# Side-chain chemistry of a minibinder against a four-helix bundle

A surface rich in lysine and arginine poses a double problem for a binder. These side chains end in positive charges that need water or a polar partner, yet their hydrocarbon stems offer nonpolar surface for packing. The target here, a bacterial four-helix bundle protein, displayed many of them along its helices, among small, acidic and hydrophobic residues. All structures and effects described here came from a structural model and remain plausible but untested predictions.

Target sequence: MSSFERFEDIDAWKKARELTNEVYALTRLDDFSRDYGLKDQIRRSSVSIMSNIAEGFERGGAKEFSRFLTIAKGSAGELRCQLYIATDQGYLDMAQSGKLISEVSEISRMIASLIRYLRSNKESC

Starting binder sequence: SIIEELIETVKEDREADENDIEEAKEELKNEGLPEEDIELLEYLIEANRKFVARDSALIAYLEEKLAEEQAQ

A model of the two together, with the target as the first chain:
Amino acid sequence: MSSFERFEDIDAWKKARELTNEVYALTRLDDFSRDYGLKDQIRRSSVSIMSNIAEGFERGGAKEFSRFLTIAKGSAGELRCQLYIATDQGYLDMAQSGKLISEVSEISRMIASLIRYLRSNKESC
Amino acid sequence: SIIEELIETVKEDREADENDIEEAKEELKNEGLPEEDIELLEYLIEANRKFVARDSALIAYLEEKLAEEQAQ
């Protein structure tokens, strides 16, 4: 049942960390680095995924974890929107954008699965 | 193509969110639920409605990009 001793072991968190590194790298390049508004927003969204997973875990209750995971999933949705904006501005081509969108979708599915797990097992307990 | 694969992935994500809404609605029909459980279920329903809306917007964007790719 309980399989995580630390939030660093959660697969969704680990993948969000990798995605955050990619977002920071992309926003240092070319015209994207000069769009301070979008750069700030997209970096915040990626960090927010990691931060909310970690905070939810540390609060120690299934209901609290579910609430923070839902916030993290919302941040993943914002990040997808911001990738769509970045593509429209020409900061990313479709191959770069598609790769990142696919990664965000995977993280979002992992978060949703964890929320479902917590809801079902909470009721079983 | 990569765009076609992305559209299908987002459609699957949207369907999963829609199913989560329906499951939470079914749970709300149970009698005797603690107030905290009711509040959580209502929160999850509203949050997932927003996720469905975002997925729909992304699908429309990707379909536009697919049409552009096929017109080349």

The 72-residue binder met the target with two helices. Each mutant was made from the running best, initially the starting design, and compared with it.

## Mutant 1: Y43Q+F51Y

The double substitution Y43Q+F51Y ranked worse and was dropped. On binder helix 2, Y43 had rested against target R67 and T70, and F51 against target T70, K73 and G74. The mutant could not be placed reliably on the target, so its contacts were unknown, and neither substitution could be blamed alone.

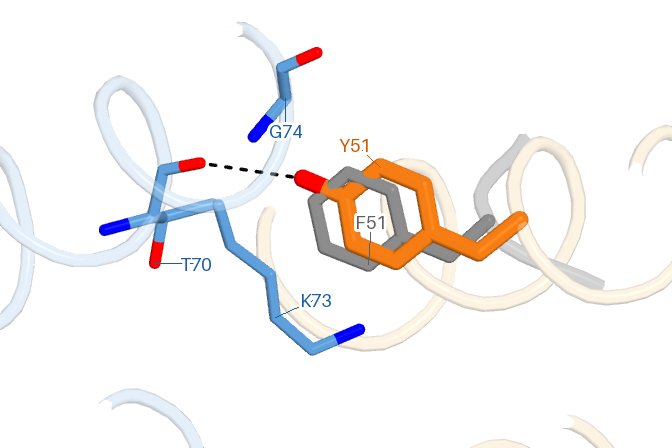
F51Y beside target T70, K73 and G74, with the old side chain in gray, the new one in orange and target residues in blue. Each close-up shows one of several predicted models, with close polar atoms joined by dashes; the description keeps to bonds found in a majority of the models.

## Mutant 2: E39D+Y43T

E39D+Y43T left predicted affinity about the same and was not kept. Binder residue 39 only grazed target R67 with either acid. Threonine at 43 also just brushed R67, giving up the tyrosine's packing, and binder F51 lost contact with target T70. The contacts did not explain why these losses were tolerated.

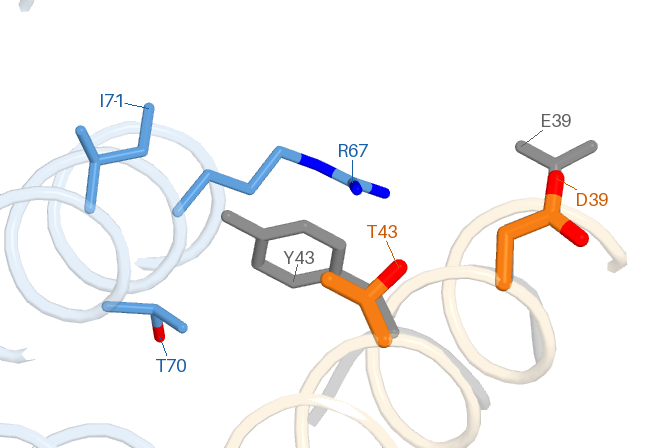
Y43T and E39D with target R67, T70 and I71.

## Mutant 3: Y61M

Y61M was level with the running best by the score and was set aside. On helix 2, methionine lay against target Y84 as tyrosine had, suggesting that this contact did not require a ring. Elsewhere, binder L44 gained packing with target I115, while binder D20 lost its packing with target R116.

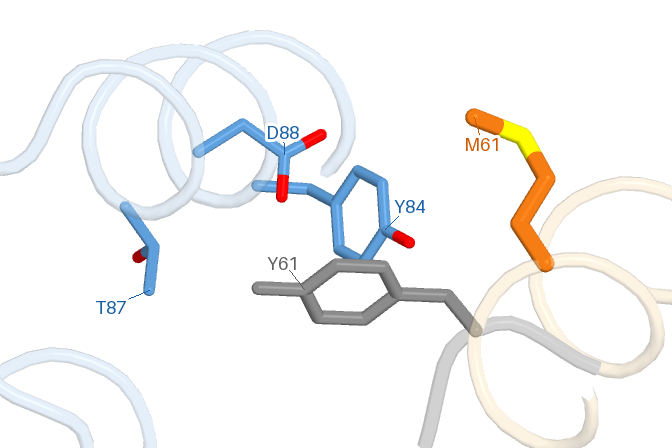
Y61M near target Y84, T87 and D88.

## Mutant 4: I3L

I3L was expected neither to help nor to hurt, so isoleucine stayed. Near the start of binder helix 1, both isomers touched target M94. A flexible methionine can probably accommodate either branching pattern.

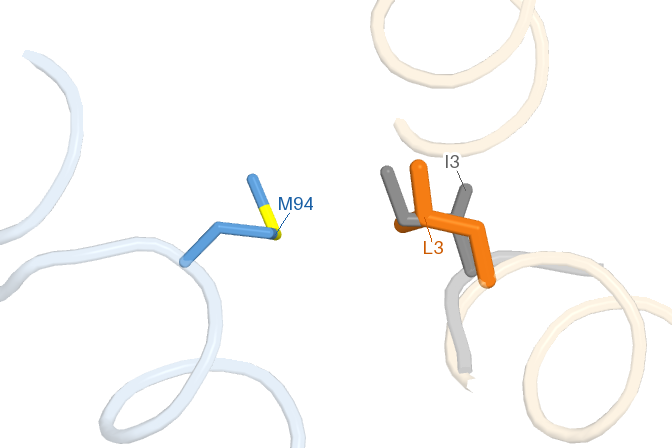
I3L beside target M94.

## Mutant 5: Y43D

With Y43D, the binder ranked about the same, and the starting design remained the running best. Aspartate exchanged the ring's packing against target R67 and T70 for a salt bridge to R67, and binder F51 lost its T70 contact. The charge pair may have made up for the missing nonpolar surface.

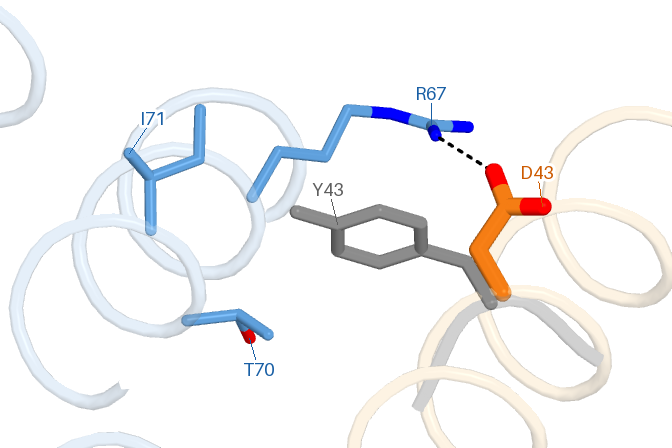
Y43D with target R67, T70 and I71.

## Mutant 6: E36D+Y43F

Predicted affinity increased with E36D+Y43F, which became the running best. On helix 2, the shorter acid at 36 still leaned on target K63 but lost its salt bridge in this model. Phenylalanine retained the tyrosine's contacts with target R67 and T70. Removing the hydroxyl may have lowered the cost of shedding water, but the contacts showed no clear gain, and neither substitution was tested alone.

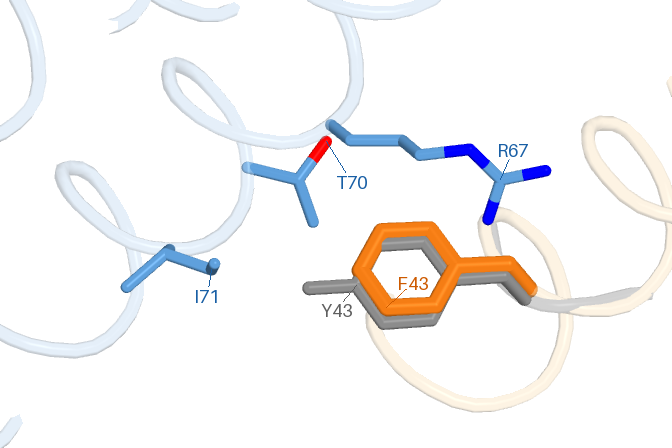
Y43F beside target R67, T70 and I71.

## Mutant 7: L62M

L62M made no appreciable difference to predicted affinity and was not adopted. Leucine, late in helix 2, had no lasting target contact, whereas methionine reached target Y84, as did binder L6. Binder I2 shifted from target A95 to M94, binder D37 paired with target K122, and binder D20 lost packing with target R116. These changes may have offset one another.

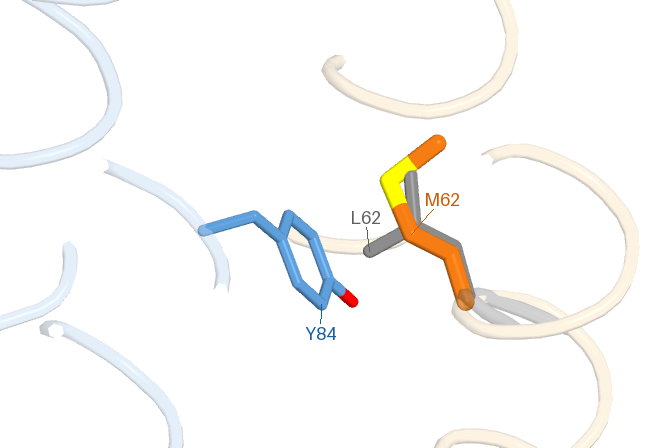
L62M near target Y84, with the old binder laid onto the new pose.

## Mutant 8: F43Q

F43Q was inferior by the score, so phenylalanine stayed. Glutamine formed a hydrogen bond to target R67 but surrendered the packing against R67 and T70. A surface hydrogen bond competes with water, and this one probably repaid less than the ring had provided.

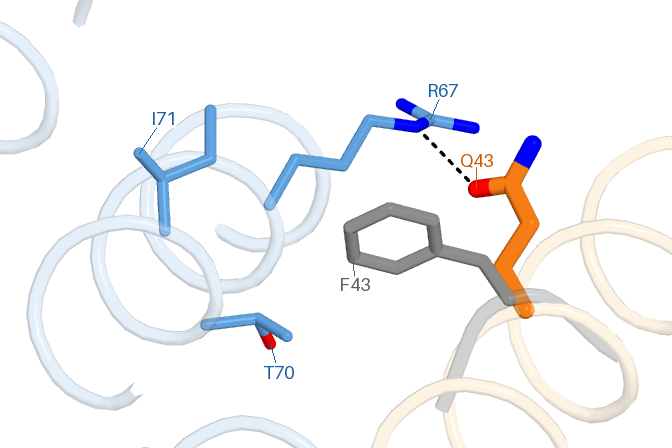
F43Q with target R67, T70 and I71.

## Mutant 9: L40Q

L40Q was expected to hurt and was discarded. Leucine on helix 2 had nestled against target K63, S66 and R67. Glutamine kept the K63 contact and hydrogen-bonded to S66, while binder D37 gained a salt bridge to target K122. These polar gains apparently failed to replace the leucine's broader packing.

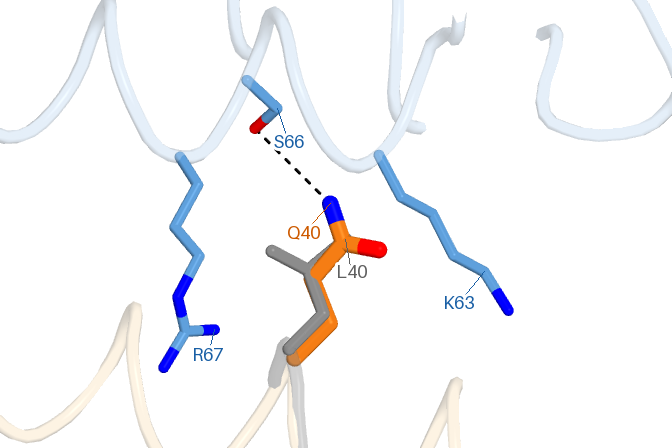
L40Q among target K63, S66 and R67.

## Mutant 10: D17E

The D17E mutant ranked alongside the running best and was not carried forward. Either acid on helix 1 formed a salt bridge with target K73, whose flexible side chain probably absorbed the difference in length.

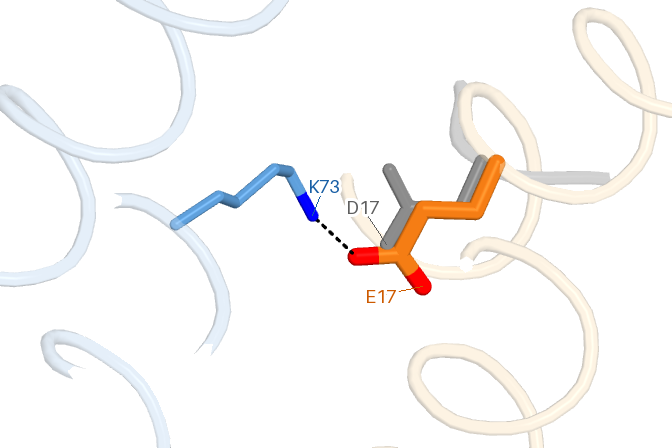
D17E beside target K73.

## Mutant 11: L40E

Predicted affinity decreased with L40E, and leucine was retained. Where leucine had packed against target K63, S66 and R67, glutamate merely skimmed K63 and S66 and formed no salt bridge. Together with L40Q, this suggested that the position needed nonpolar surface despite its positively charged neighbors.

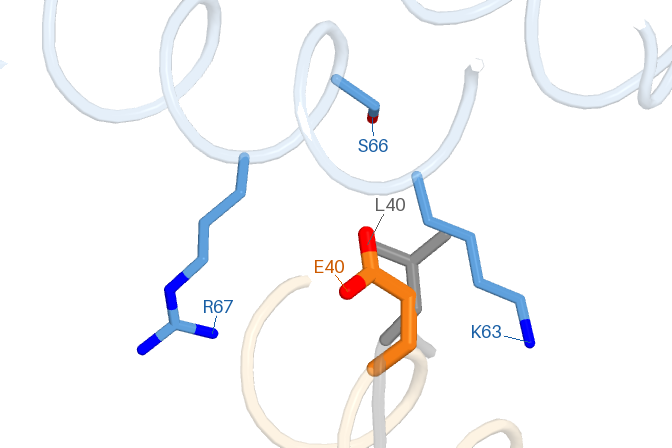
L40E with target K63, S66 and R67.

## Mutant 12: D37P

D37P ranked worse, leaving the running best unchanged. Aspartate had formed a salt bridge to target K63, while proline made no persistent contact. The lost charge pair was a likely cause, although proline, with its constrained backbone, may also have altered the beginning of helix 2.

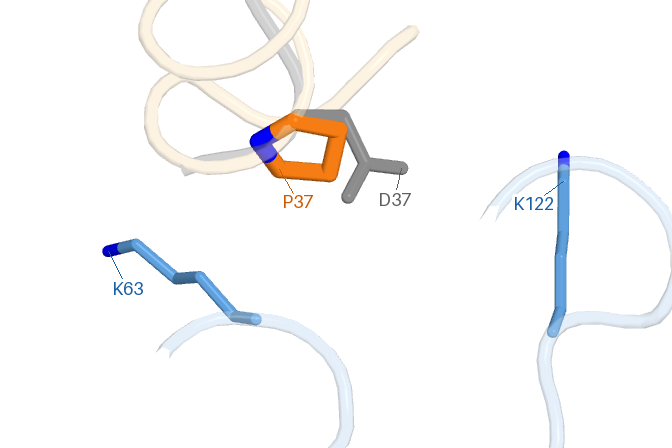
D37P near target K63 and K122.

## Mutant 13: N48Y

N48Y was superior by the score and became the running best. Asparagine on helix 2 had scarcely reached target K73, but tyrosine packed against it, plausibly by laying its ring along the lysine's stem. Binder L44 also gained contact with target I115, while binder L40 lost contact with target R67.

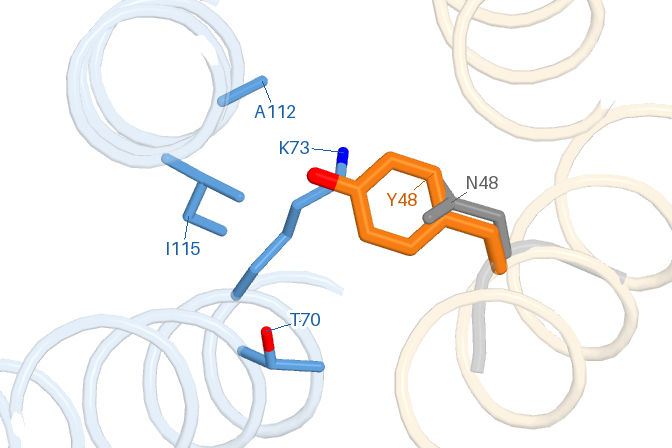
N48Y with target T70, K73, A112 and I115.

## Mutant 14: Y48L

Y48L decreased predicted affinity, so tyrosine stayed. Leucine did not sustain the contact with target K73 or find another, and binder L44 came away from target T70. Hydrophobicity alone seemed insufficient at 48, where the tyrosine's reach or flat shape probably mattered.

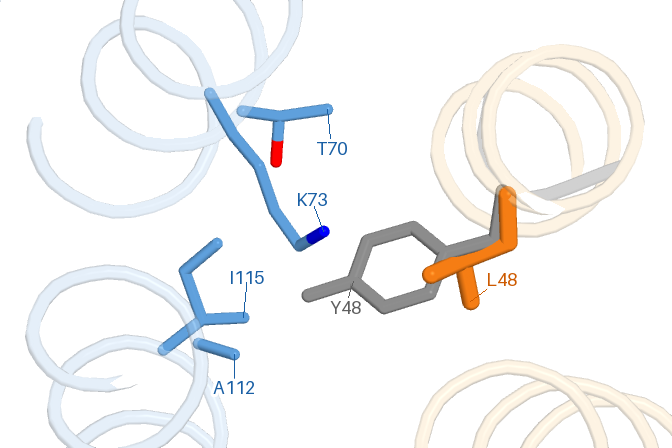
Y48L with target T70, K73, A112 and I115.

## Mutant 15: Y61A

Y61A was expected to help and was carried forward. Tyrosine had touched target Y84 and hydrogen-bonded to target D88. Alanine lost that bond but still touched Y84, and its backbone formed a hydrogen bond to it. Binder E27 and D37 gained salt bridges to target K122, and binder K65 met target M94. Since methionine at 61 had been neutral, a much smaller side chain may have let the binder settle more favorably.

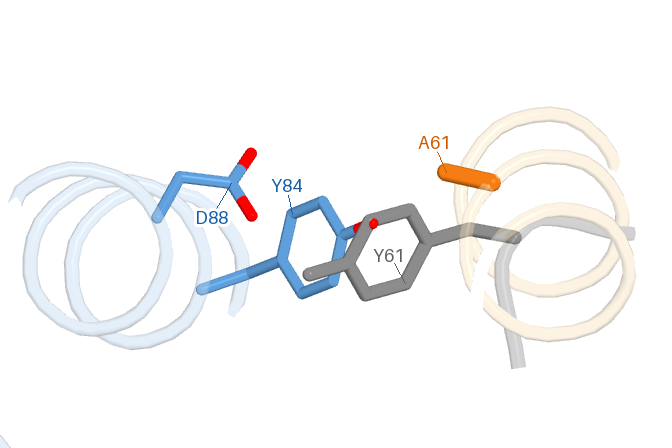
Y61A beside target Y84 and D88.

## Mutant 16: D13E+L58I

D13E+L58I proved inferior by the score and was rejected. On helix 1, D13 had paired with target R80 and R109 and hydrogen-bonded to S105. Glutamate kept R80 but otherwise turned to target K73 and S108. On helix 2, isoleucine at 58 kept target Y84 but lost R80, and binder A61 lost its hold on Y84. Either substitution, conservative as each looked, could have been responsible.

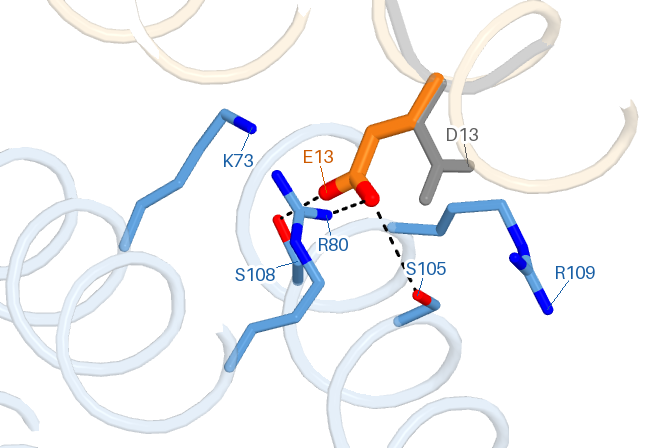
D13E among target K73, R80, S105, S108 and R109.

## Mutant 17: L62M

L62M, now made in a binder carrying Y48 and A61, ranked better and became the running best. Both leucine and methionine touched target Y84 in this background. Binder L58 gained contact with target C81, while binder A61 lost its Y84 contacts and binder E27 its salt bridge to target K122. These exchanges did not clearly explain the gain. Because L62M had earlier been neutral, its effect seemed to depend on context, perhaps on room left by the neighboring alanine.

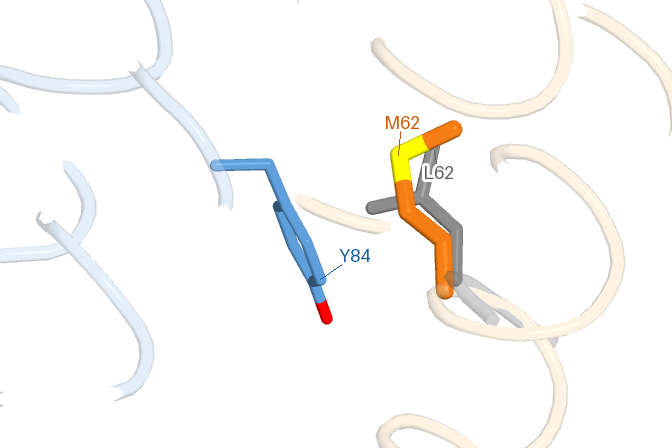
L62M beside target Y84.

## Mutant 18: D20E+F43K

D20E+F43K was expected to hurt, and the running best stood. On helix 1, glutamate at 20 kept the salt bridge to target R116 and added one to R119, but no longer packed against R116, which also paired with binder E23. Lysine at 43 found no stable contact where phenylalanine had covered target R67 and T70. Binder L40 came away from target S66, and binder L44 from target T70 and I115. The lost packing, perhaps with repulsion between the new lysine and R67, may have outweighed the added salt bridges, though neither substitution was tested alone.

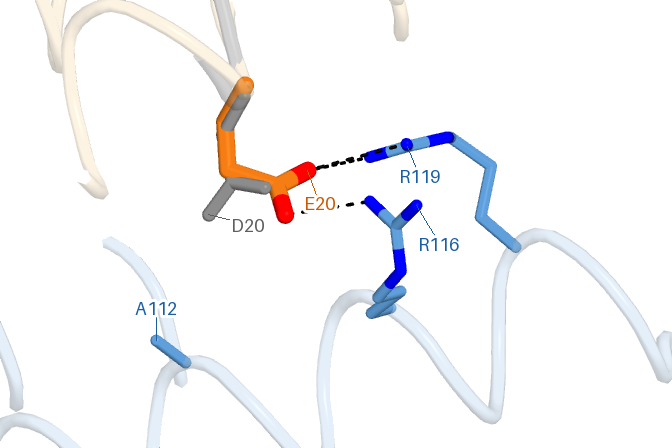
D20E near target A112, R116 and R119.

## The overall best design

The best design carried E36D+Y43F+N48Y+Y61A+L62M, all on helix 2. It ranked far better than the start, and its interface was predicted with confidence.

Final binder sequence: SIIEELIETVKEDREADENDIEEAKEELKNEGLPEDDIELLEFLIEAYRKFVARDSALIAAMEEKLAEEQAQ

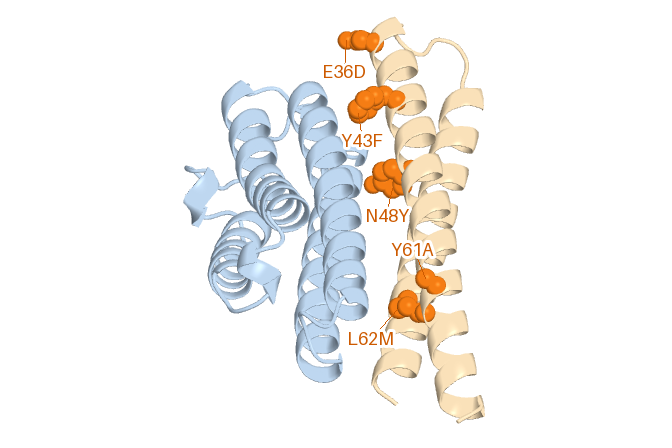
The whole final complex, with the target in pale blue, the binder in pale orange and the side chains that differ from the start as orange spheres.

## What this target wants from a binder

The predictions favored a binder that met the target's positive charges with acids. In the final model, binder D13 paired with target R80 and R109, D17 with K73, D20 with R116, E23 and E27 with R119, and D36 and D37 with K63. Either acid served at 17, but lengthening D13 or D20 occurred only in double mutants that ranked worse.

The predictions also favored nonpolar packing against those same basic side chains: binder leucine at 40 against target K63, phenylalanine at 43 against R67, and tyrosine at 48, along with F51, against K73. Binder L44 covered target T70 and I115, and binder R54 hydrogen-bonded to the backbone of target G74. Around target Y84, the preferred binder combination was leucine at 58, a small alanine at 61 and methionine at 62. Either isoleucine or leucine at 3 suited target M94.

The substitutions to avoid, by these predictions, were glutamine or glutamate at 40, glutamine in place of the phenylalanine at 43, leucine at 48 and proline at 37. Lysine at 43 and tyrosine at 51 were suspect, though neither was tested alone.